# Side-chain replacements in an antibody Fv against UPF0122 protein IAB14_05040

The binder covers the target's charged N-terminal loop, the start of the following helix, and a nearby helical surface of nonpolar and acidic side chains. The target is UPF0122 protein IAB14_05040 from Eubacteriales, or possibly one domain of it. All structures and binding outcomes are computed, and none has been tested experimentally.

Target sequence: MEREKDIRIGILNDYYGSMLTDYQREMVRLYYDRDLSLAEIAEQYGVSRQAVREVLVRSRQKLLEWEDRLHLLAKLASVADKIEALIDRTDDPVLTTALQAILAEVKDI

Starting Fv: VH: EVQLQQSGPELEKPGASVKISCKASGYDFTGFIMNWVKQSNGKSLEWIGNILAFYIFRSYNQKFKGRATLTVDKSSSTAYMQLKSLTSEDSAVYYCARDLSVNSPFVYWGQGTTLTVSS VL: DIQMTQSPASLSASVGETVTITCRASKNVYNKVAWYQQKQGKSPQLLVYNAKTLEEGVPSRFSGSGSGTQFSLKINSLQPEDFGSYYCQHNAESSSTFGGGTKLEIK

Backbone model:
Amino acid sequence: MEREKDIRIGILNDYYGSMLTDYQREMVRLYYDRDLSLAEIAEQYGVSRQAVREVLVRSRQKLLEWEDRLHLLAKLASVADKIEALIDRTDDPVLTTALQAILAEVKDI
Amino acid sequence: EVQLQQSGPELEKPGASVKISCKASGYDFTGFIMNWVKQSNGKSLEWIGNILAFYIFRSYNQKFKGRATLTVDKSSSTAYMQLKSLTSEDSAVYYCARDLSVNSPFVYWGQGTTLTVSS
Amino acid sequence: DIQMTQSPASLSASVGETVTITCRASKNVYNKVAWYQQKQGKSPQLLVYNAKTLEEGVPSRFSGSGSGTQFSLKINSLQPEDFGSYYCQHNAESSSTFGGGTKLEIK
């Protein structure tokens, strides 16, 4: 868990984190996005390393389960790939600009 | 056990394109970034770019932008690096390498794929 | 881009000696420096990350040090299997750069 951190969890927290408590969401952000250790987070919150680990394990499970059921990011990635394929196939600069704008909106969700 | 198995040696002519594969096993392919590295003359290491299979994330070294294209096939857990408009300067060994975490070193490496570009 | 200047480019040493390889970053990279070993005909292998943390299975005769812009890899009591090439790398930004490498040869 601590040496190799699953990069998906930080991304999932950006999209589903509002369904976690603020405490859970911030711990996920500190651990996965800011790459703090369990010890550093525990010190910041005045709790044990094991307490931090338990929150992170539960939060990770929820985030992965929500994506497994909803497929939001998988669907967004599929749409983005299709738009990129269209951009690669067109020489029309007006169409390319429009597709790039749509792609930017998909990436910003 | 994490393993990265690359496709075999390539011999190409100037102006051609090549596509090198990197099949991953032993971990959740979508959970980590795959990097590509060029090694010239058995010495210089250059980062080409990276890709995350989980989400639409690709990044390229400016030197390779427009010539290198990184893609993945999630169903086969395989990453690809395509290089266009080959010159003799592209003759090198190419590695795929998986990171440890966000903004982190490359902990697992493929065996390397030798590309020879000659007339 | 942050450049990594590695020295020396080559180094000859005997078994049992202690050697130090250095790396200088063009900007502050904090502790986000890694070191790799590459034996002839093989892929690079991670030795040290976050400047000082040994990767699993790496002998304790290897040690990393430094922060900011100055970093070192020290190999105490060289063994026959330690000869090869060594590279530093920064991971402080989304892009990454390697040092030019150090070839460590038996004297």
């Amino acid at each position: 868990m601590e040496r190799e951190k699953d990069i998906r969890i930080g991304i999932l927290n950006d999209y589903y984190g509002s369904m976690l408590t603020d405490y859970q969401r911030e711990m996920v952000r500190l651990y996965y996005d800011r790459d703090l250790s369990l010890a550093e987070i525990a010190e910041q919150y005045g709790v044990s390393r094991q307490a931090v680990r338990e929150v992170l394990v539960r939060s990770r499970q929820k985030l992965l389960e929500w994506e497994d059921r909803l497929h939001l990011l998988a669907k967004l990635a599929s749409v983005a790939d299709k738009i990129e394929a269209l951009i690669d196939r067109t020489d029309d600069p007006v169409l390319t600009t429009a597709l790039q704008a749509i792609l930017a909106e998909v990436k910003d969700i | 056990e994490v393993q990265l198995q690359q496709s075999g040696p390539e011999l190409e002519k100037p102006g051609a394109s090549v596509k090198i594969s990197c099949k991953a096993s032993g971990y959740d392919f979508t959970g980590f970034i795959m990097n590509w590295v060029k090694q010239s003359n058995g010495k210089s290491l250059e980062w080409i770019g990276n890709i995350l299979a989980f989400y639409i994330f690709r990044s390229y070294n400016q030197k390779f932008k427009g010539r290198a294209t990184l893609t993945v096939d999630k169903s086969s857990s395989t990453a690809y690096m395509q290089l266009k408009s080959l010159t003799s300067e592209d003759s090198a060994v190419y590695y795929c390498a998986r990171d440890l975490s966000v903004n982190s070193p490359f902990v697992y490496w493929g065996q390397g794929t030798t590309l020879t570009v000659s007339s | 881009d942050i450049q990594m200047t590695q020295s020396p480019a080559s180094l000859s040493a005997s078994v049992g000696e202690t050697v130090t390889i250095t790396c200088r970053a063009s900007k502050n990279v904090y502790n986000k420096v890694a070191w790799y070993q590459q034996k002839q005909g093989k892929s690079p292998q991670l030795l040290v990350y976050n400047a000082k943390t040994l990767e699993e299975g790496v002998p304790s005769r290897f040690s990393g040090s430094g922060s900011g812009t100055q970093f070192s890899l020290k190999i105490n009591s060289l063994q026959p299997e330690d000869f090869g090439s060594y590279y530093c790398q920064h991971n402080a930004e989304s892009s990454s750069t390697f040092g030019g490498g150090t070839k460590l040869e038996i004297k």

H: and L: mark the binder's heavy and light chains, each numbered sequentially; unprefixed residues belong to the target. Each variant is compared with the parent, the best design up to that point.

## H:Y55F and H:I56R

These CDR-H2 replacements render the binder less sticky in the prediction. In the parent, H:Tyr55 hydrogen-bonds to Tyr15 and rests on Leu73 and Leu76, while H:Ile56 lies against Ala77, Ala80 and Lys107. The variant has no reliable pose. Placing arginine on this largely nonpolar patch may be costly, but its effect cannot be separated from the loss of the hydroxyl.

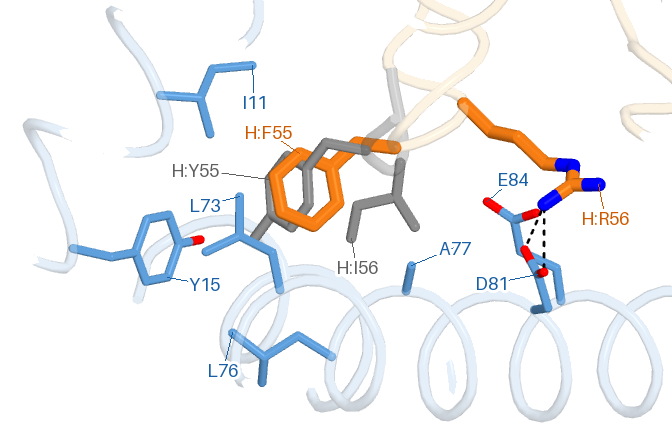
H:Y55F and H:I56R near Tyr15, Leu73, Leu76 and Ala77, with old side chains gray, new ones orange and target residues blue. The close-ups each come from a single predicted structure, whose polar contacts are dashed; the text follows the consensus of the predictions, so the two can differ.

## H:G31E and H:F54L

This pair seems to hurt predicted binding severely. H:Gly31 in CDR-H1 normally makes a backbone hydrogen bond with Ile7, and H:Phe54 in CDR-H2 sits among Arg8, Ile11, Leu12, Glu67 and Leu73. The new complex cannot be placed with confidence. Leucine may underfill that site, or glutamate may be repelled by nearby Asp6.

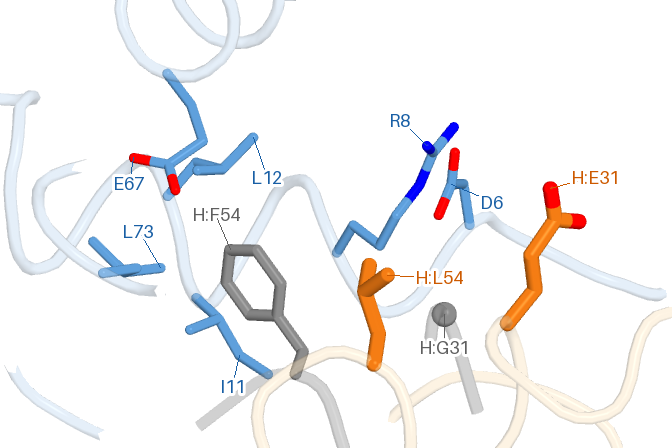
H:F54L and H:G31E with Asp6, Arg8, Ile11, Leu12 and Leu73.

## H:Y108Q

Modelled with the target, the H:Y108Q variant is a much weaker binder. The parent's CDR-H3 tyrosine both hydrogen-bonds to Glu4 and lies against it, whereas the variant finds no dependable pose. Glutamine can also form hydrogen bonds, so the ring's reach and flat surface probably matter.

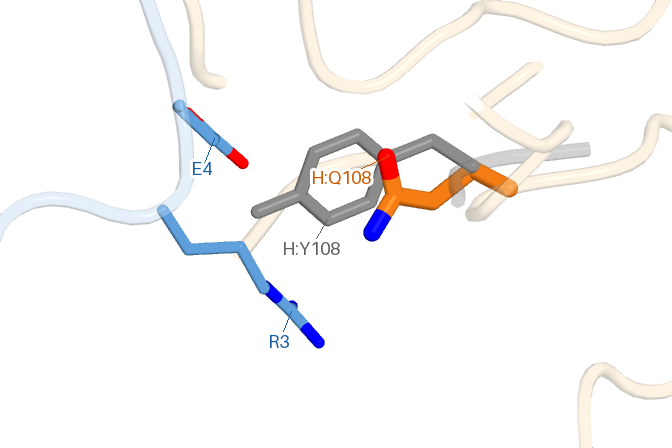
H:Y108Q beside Arg3 and Glu4.

## H:G31F, H:F54Y and H:I56V

This variant is predicted to be a far worse binder than the parent. It adds bulk beside the backbone bond to Ile7, brings a hydroxyl to the site at Leu12 and Leu73, and shortens the side chain over Ala77. Its placement is uncertain, and no single replacement can be blamed.

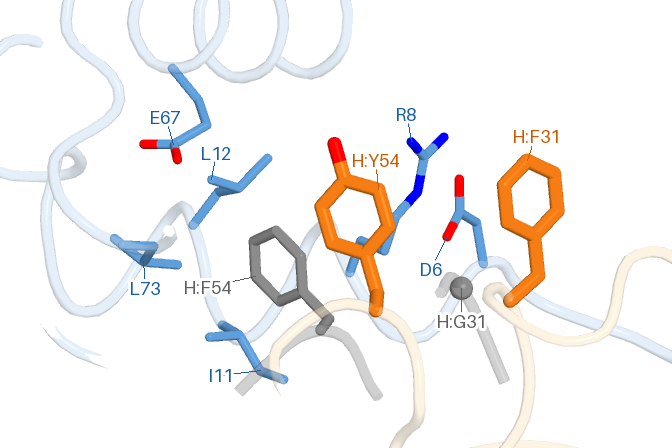
H:F54Y and H:G31F with Asp6, Arg8, Ile11, Leu12 and Leu73.

## L:E55D

With L:E55D, predicted binding holds steady, and the parent is retained. The shorter CDR-L2 acid keeps the salt bridge to Arg3, and neighbouring L:Glu56 now touches that arginine too. Arg3 apparently accommodates a carboxylate at either length.

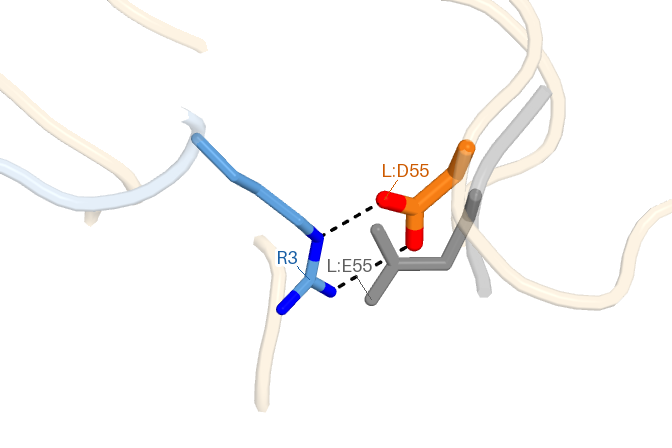
L:E55D beside Arg3.

## H:R98A and H:L100R

If these CDR-H3 replacements are applied, binding is expected to drop sharply. In the parent, H:Arg98 forms a salt bridge with Glu4, while H:Leu100 covers Arg3 and Glu4 and bonds to Lys5 through the backbone. No credible pose emerges. Alanine cannot pair with Glu4, and the new arginine would lie near positive Arg3; either could be responsible.

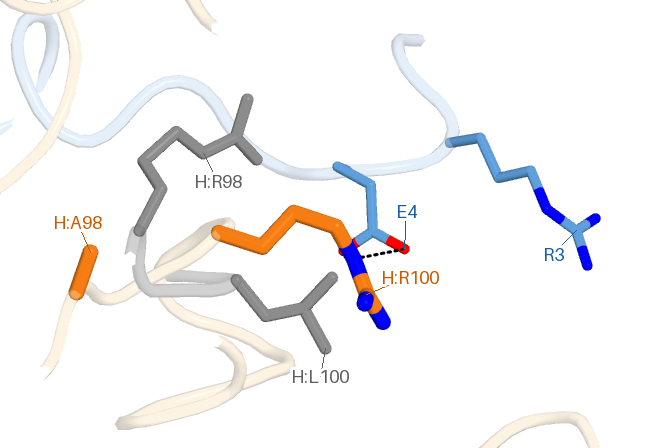
H:L100R and H:R98A with Arg3 and Glu4.

## H:L52I and L:E55D

Together, these replacements render the modelled binder stickier, and both are carried forward. Position H:52 in CDR-H2 only grazes Ile7 and Ile11 before and after, and L:Asp55 keeps the Arg3 salt bridge. H:Val102 gains contact with Ile7 and L:Glu56 with Arg3, while H:Phe54 leaves Glu67. Because L:E55D alone is neutral, the gain probably depends on H:L52I, perhaps through a subtle change in loop packing.

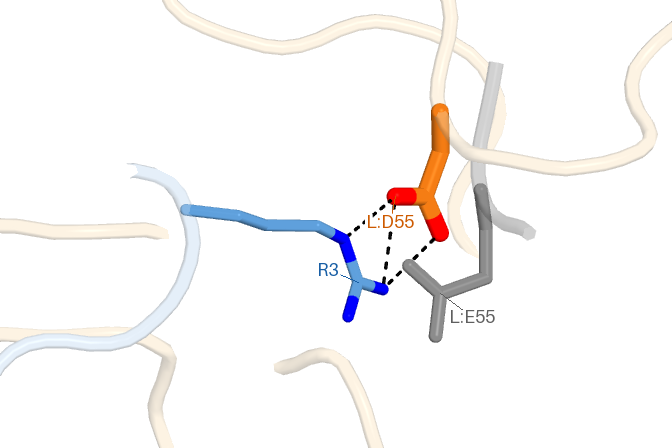
L:E55D and target residue Arg3.

## H:V102K

H:V102K seems to hurt predicted binding. This CDR-H3 position trades nonpolar contact with Ile7 for a salt bridge to Asp33. The ion pair may not repay the cost of removing water from a flexible, charged side chain beside Ile7.

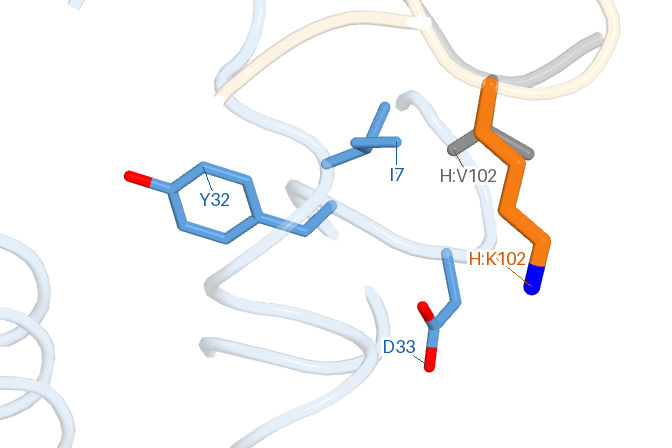
H:V102K with Ile7, Tyr32 and Asp33.

## H:Y55I and H:V102K

The modelled variant with this pair is a weaker binder. H:Ile55 contacts Ile11 and Leu73, giving up the tyrosine's Tyr15 hydrogen bond and its contact with Leu76 and Ala77. H:Lys102 keeps touching Ile7 and pairs with both Asp14 and Asp33. Since H:V102K is unfavorable alone, the loss need not come from H:Y55I.

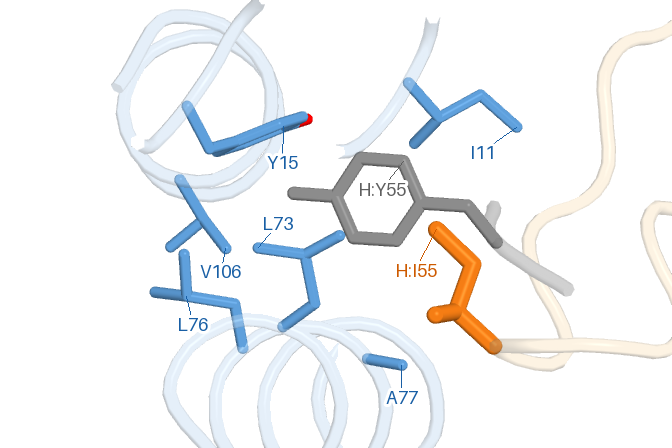
H:Y55I with Ile11, Tyr15, Leu73, Leu76 and Ala77.

## H:I56A and H:V102K

This variant is also computed to be a worse binder than the parent. H:Ala56 loses steady contact with Ala77 and Ala80. H:Lys102 touches Ile7 and bridges to Asp33, but the H:Tyr55 bond to Tyr15 and the H:Leu100 backbone bond to Lys5 disappear. The lysine is again the likely liability, even with Ile7 contact preserved.

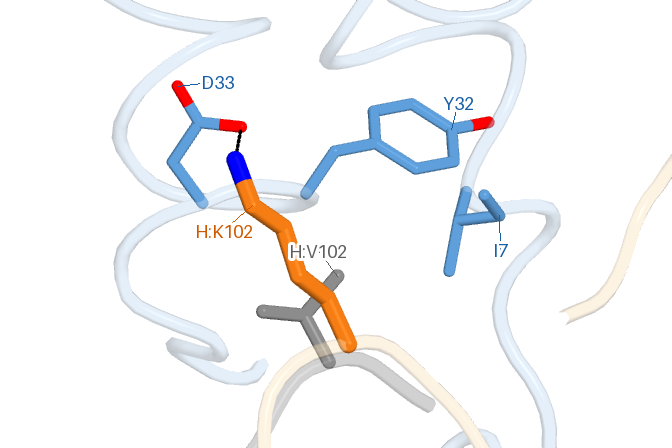
H:V102K and its surroundings at Ile7, Tyr32 and Asp33.

## H:G31S, H:I56A and H:V107G

With these replacements, predicted binding improves, and the variant becomes the parent. H:Ser31 keeps the backbone bond to Ile7 and adds hydrogen bonds to Asp6 and Arg8. H:Ala56 has no stable target contact, and H:107 in CDR-H3 remains at the fringe of Arg3. H:Tyr108 gains a bond to Arg3, while H:Thr30 loses its bond to Arg8. A small hydroxyl side chain plausibly suits the tight polar site at H:31, although its contribution is not isolated.

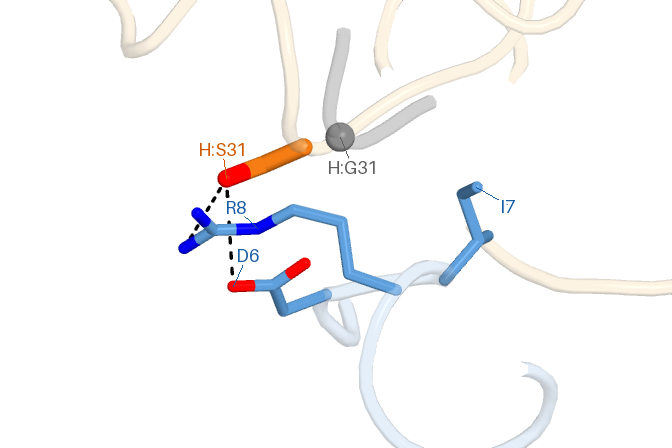
H:G31S with Asp6, Ile7 and Arg8.

## H:D28S and H:L100F

If this pair is applied, predicted binding stays flat, so neither replacement is kept. H:Ser28 in CDR-H1 gives up the aspartate's salt bridge to Arg8. H:Phe100 reproduces leucine's contacts with Arg3 and Glu4 and its backbone bond to Lys5. Either the salt bridge contributes little or the larger ring offsets its loss.

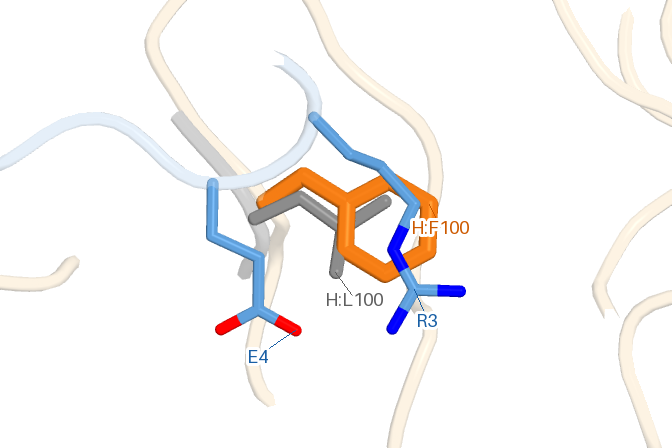
H:L100F beside Arg3 and Glu4.

## H:R98I and H:Y108K

These replacements render the binder far less sticky in the model. They remove the arginine that pairs with Glu4 and the tyrosine that hydrogen-bonds to Arg3 and Glu4, and no trustworthy pose remains. Lysine's positive charge apparently cannot stand in for that arrangement.

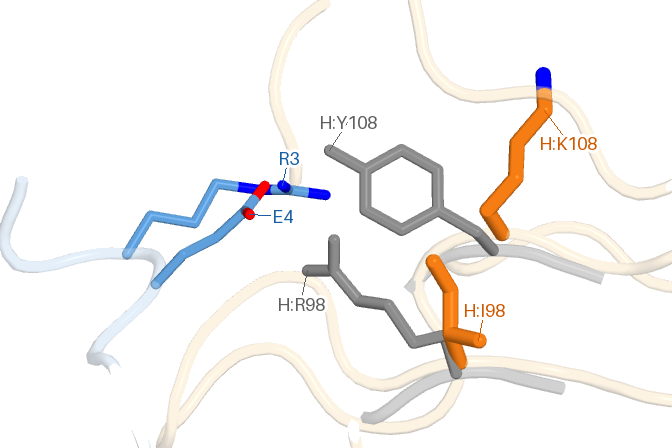
H:Y108K and H:R98I laid onto the parent's pose, with Arg3 and Glu4.

## H:F54Y and L:D55A

This combination seems to hurt predicted binding badly. It adds a hydroxyl to the ring lying against Arg8, Leu12 and Leu73, and removes the acid that pairs with Arg3. The pose is unresolved. A poorly accommodated hydroxyl, the lost salt bridge or both could explain the result.

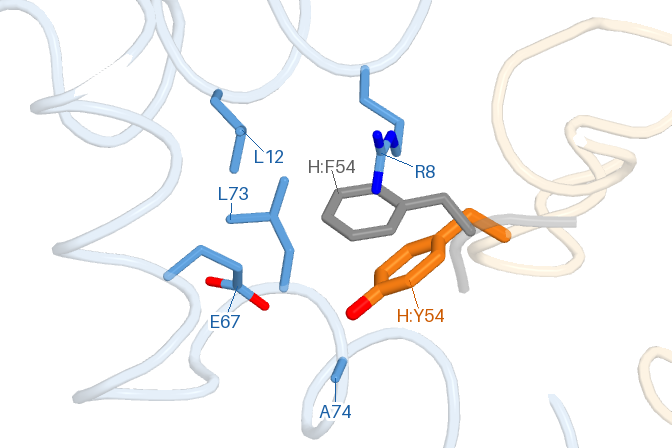
H:F54Y with Arg8, Leu12, Glu67 and Leu73.

## H:I33V, H:F57W and H:L100M

In the modelled complex, this variant is seemingly no different as a binder, and the parent stands. H:Val33 in CDR-H1 still touches Ile7, H:Trp57 in CDR-H2 still meets Lys107, and H:Met100 preserves the contacts with Arg3, Glu4 and Lys5. H:Val102 slips off Ile7. These positions appear to tolerate modest changes in nonpolar bulk.

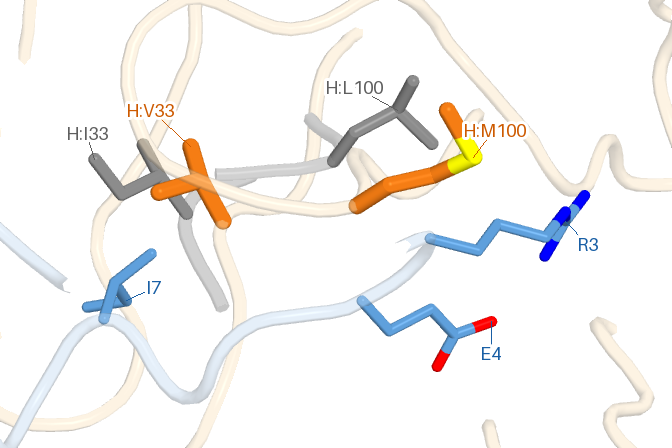
H:L100M and H:I33V with Arg3, Glu4 and Ile7.

## H:D28A, H:F54S and L:D55L

The prediction makes this variant a much worse binder than the parent. It removes the acids facing Arg8 and Arg3 and replaces the ring over Leu12 and Leu73 with a small polar group. No convincing pose is found. Since an earlier variant tolerates losing H:Asp28, the other replacements are the likelier causes.

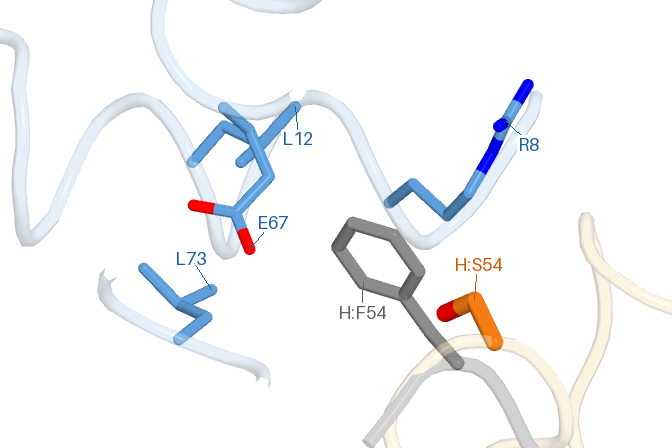
H:F54S with Arg8, Leu12, Glu67 and Leu73.

## H:Y55I

With H:Y55I alone, predicted binding improves, and the replacement is kept. In this parent, the tyrosine touches Ile11, Leu73 and Ala77 but no longer hydrogen-bonds to Tyr15. Isoleucine retains Ile11 and Leu73. No contact is added, so the gain may reflect a better fit of a compact aliphatic group to this nonpolar patch. The result also points to H:V102K as the burden in their earlier pairing, although the parent differs.

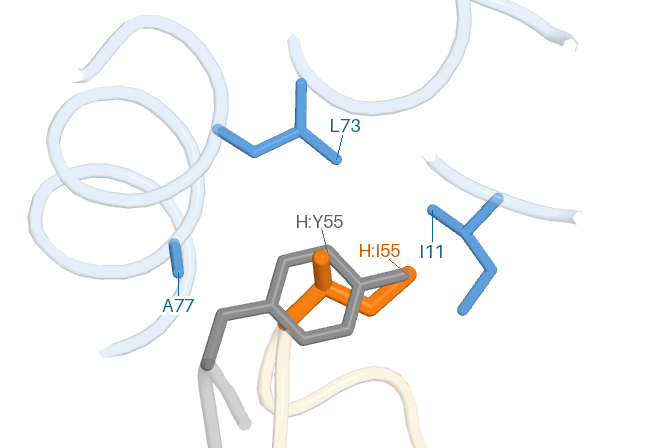
H:Y55I with Ile11, Leu73 and Ala77.

## Final design and interface preferences

The best design carries H:G31S, H:L52I, H:Y55I, H:I56A, H:V107G and L:E55D. It has a confidently modelled interface and is predicted to bind far better than the starting Fv.

Final Fv: VH: EVQLQQSGPELEKPGASVKISCKASGYDFTSFIMNWVKQSNGKSLEWIGNIIAFIAFRSYNQKFKGRATLTVDKSSSTAYMQLKSLTSEDSAVYYCARDLSVNSPFGYWGQGTTLTVSS VL: DIQMTQSPASLSASVGETVTITCRASKNVYNKVAWYQQKQGKSPQLLVYNAKTLDEGVPSRFSGSGSGTQFSLKINSLQPEDFGSYYCQHNAESSSTFGGGTKLEIK

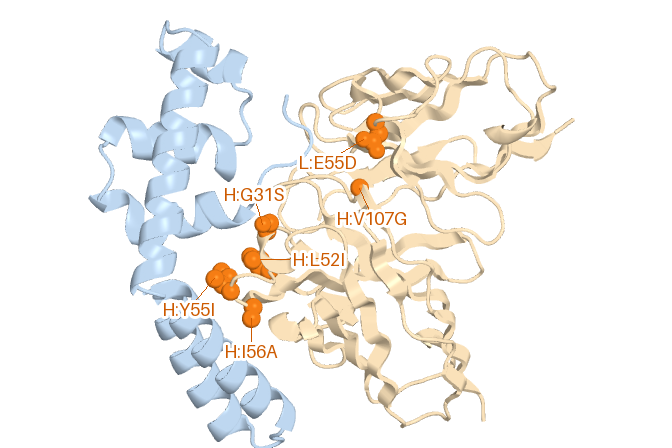
The final complex, with the target pale blue, the binder pale orange and side chains that differ from the start as orange spheres.

At the target's N-terminal end, the predictions favor precisely placed polar partners: H:Arg98 for Glu4, H:Tyr108 for Arg3 and Glu4, and aspartate or glutamate at L:55 for Arg3. Small residues at H:31 preserve the backbone bond to Ile7, with serine also reaching Asp6 and Arg8. At H:100, leucine, phenylalanine and methionine all appear acceptable.

On the helices, the predictions favor nonpolar side chains: H:Phe54 against Leu12 and Leu73, H:Ile55 against Ile11 and Leu73, isoleucine at H:52, and valine at H:102 beside Ile7. Position H:56 can be small. Salt bridges from H:Arg58 to Asp81 and Glu84 and from L:Lys32 to Asp35 are present in the final design but never varied.

The predictions argue against lysine at H:102, despite its salt bridges, and against losing the H:108 ring. Every variant that replaces H:Phe54 or H:Arg98, removes the L:55 acid, or enlarges H:31 beyond serine also fares far worse, although each carries other replacements that may share the blame.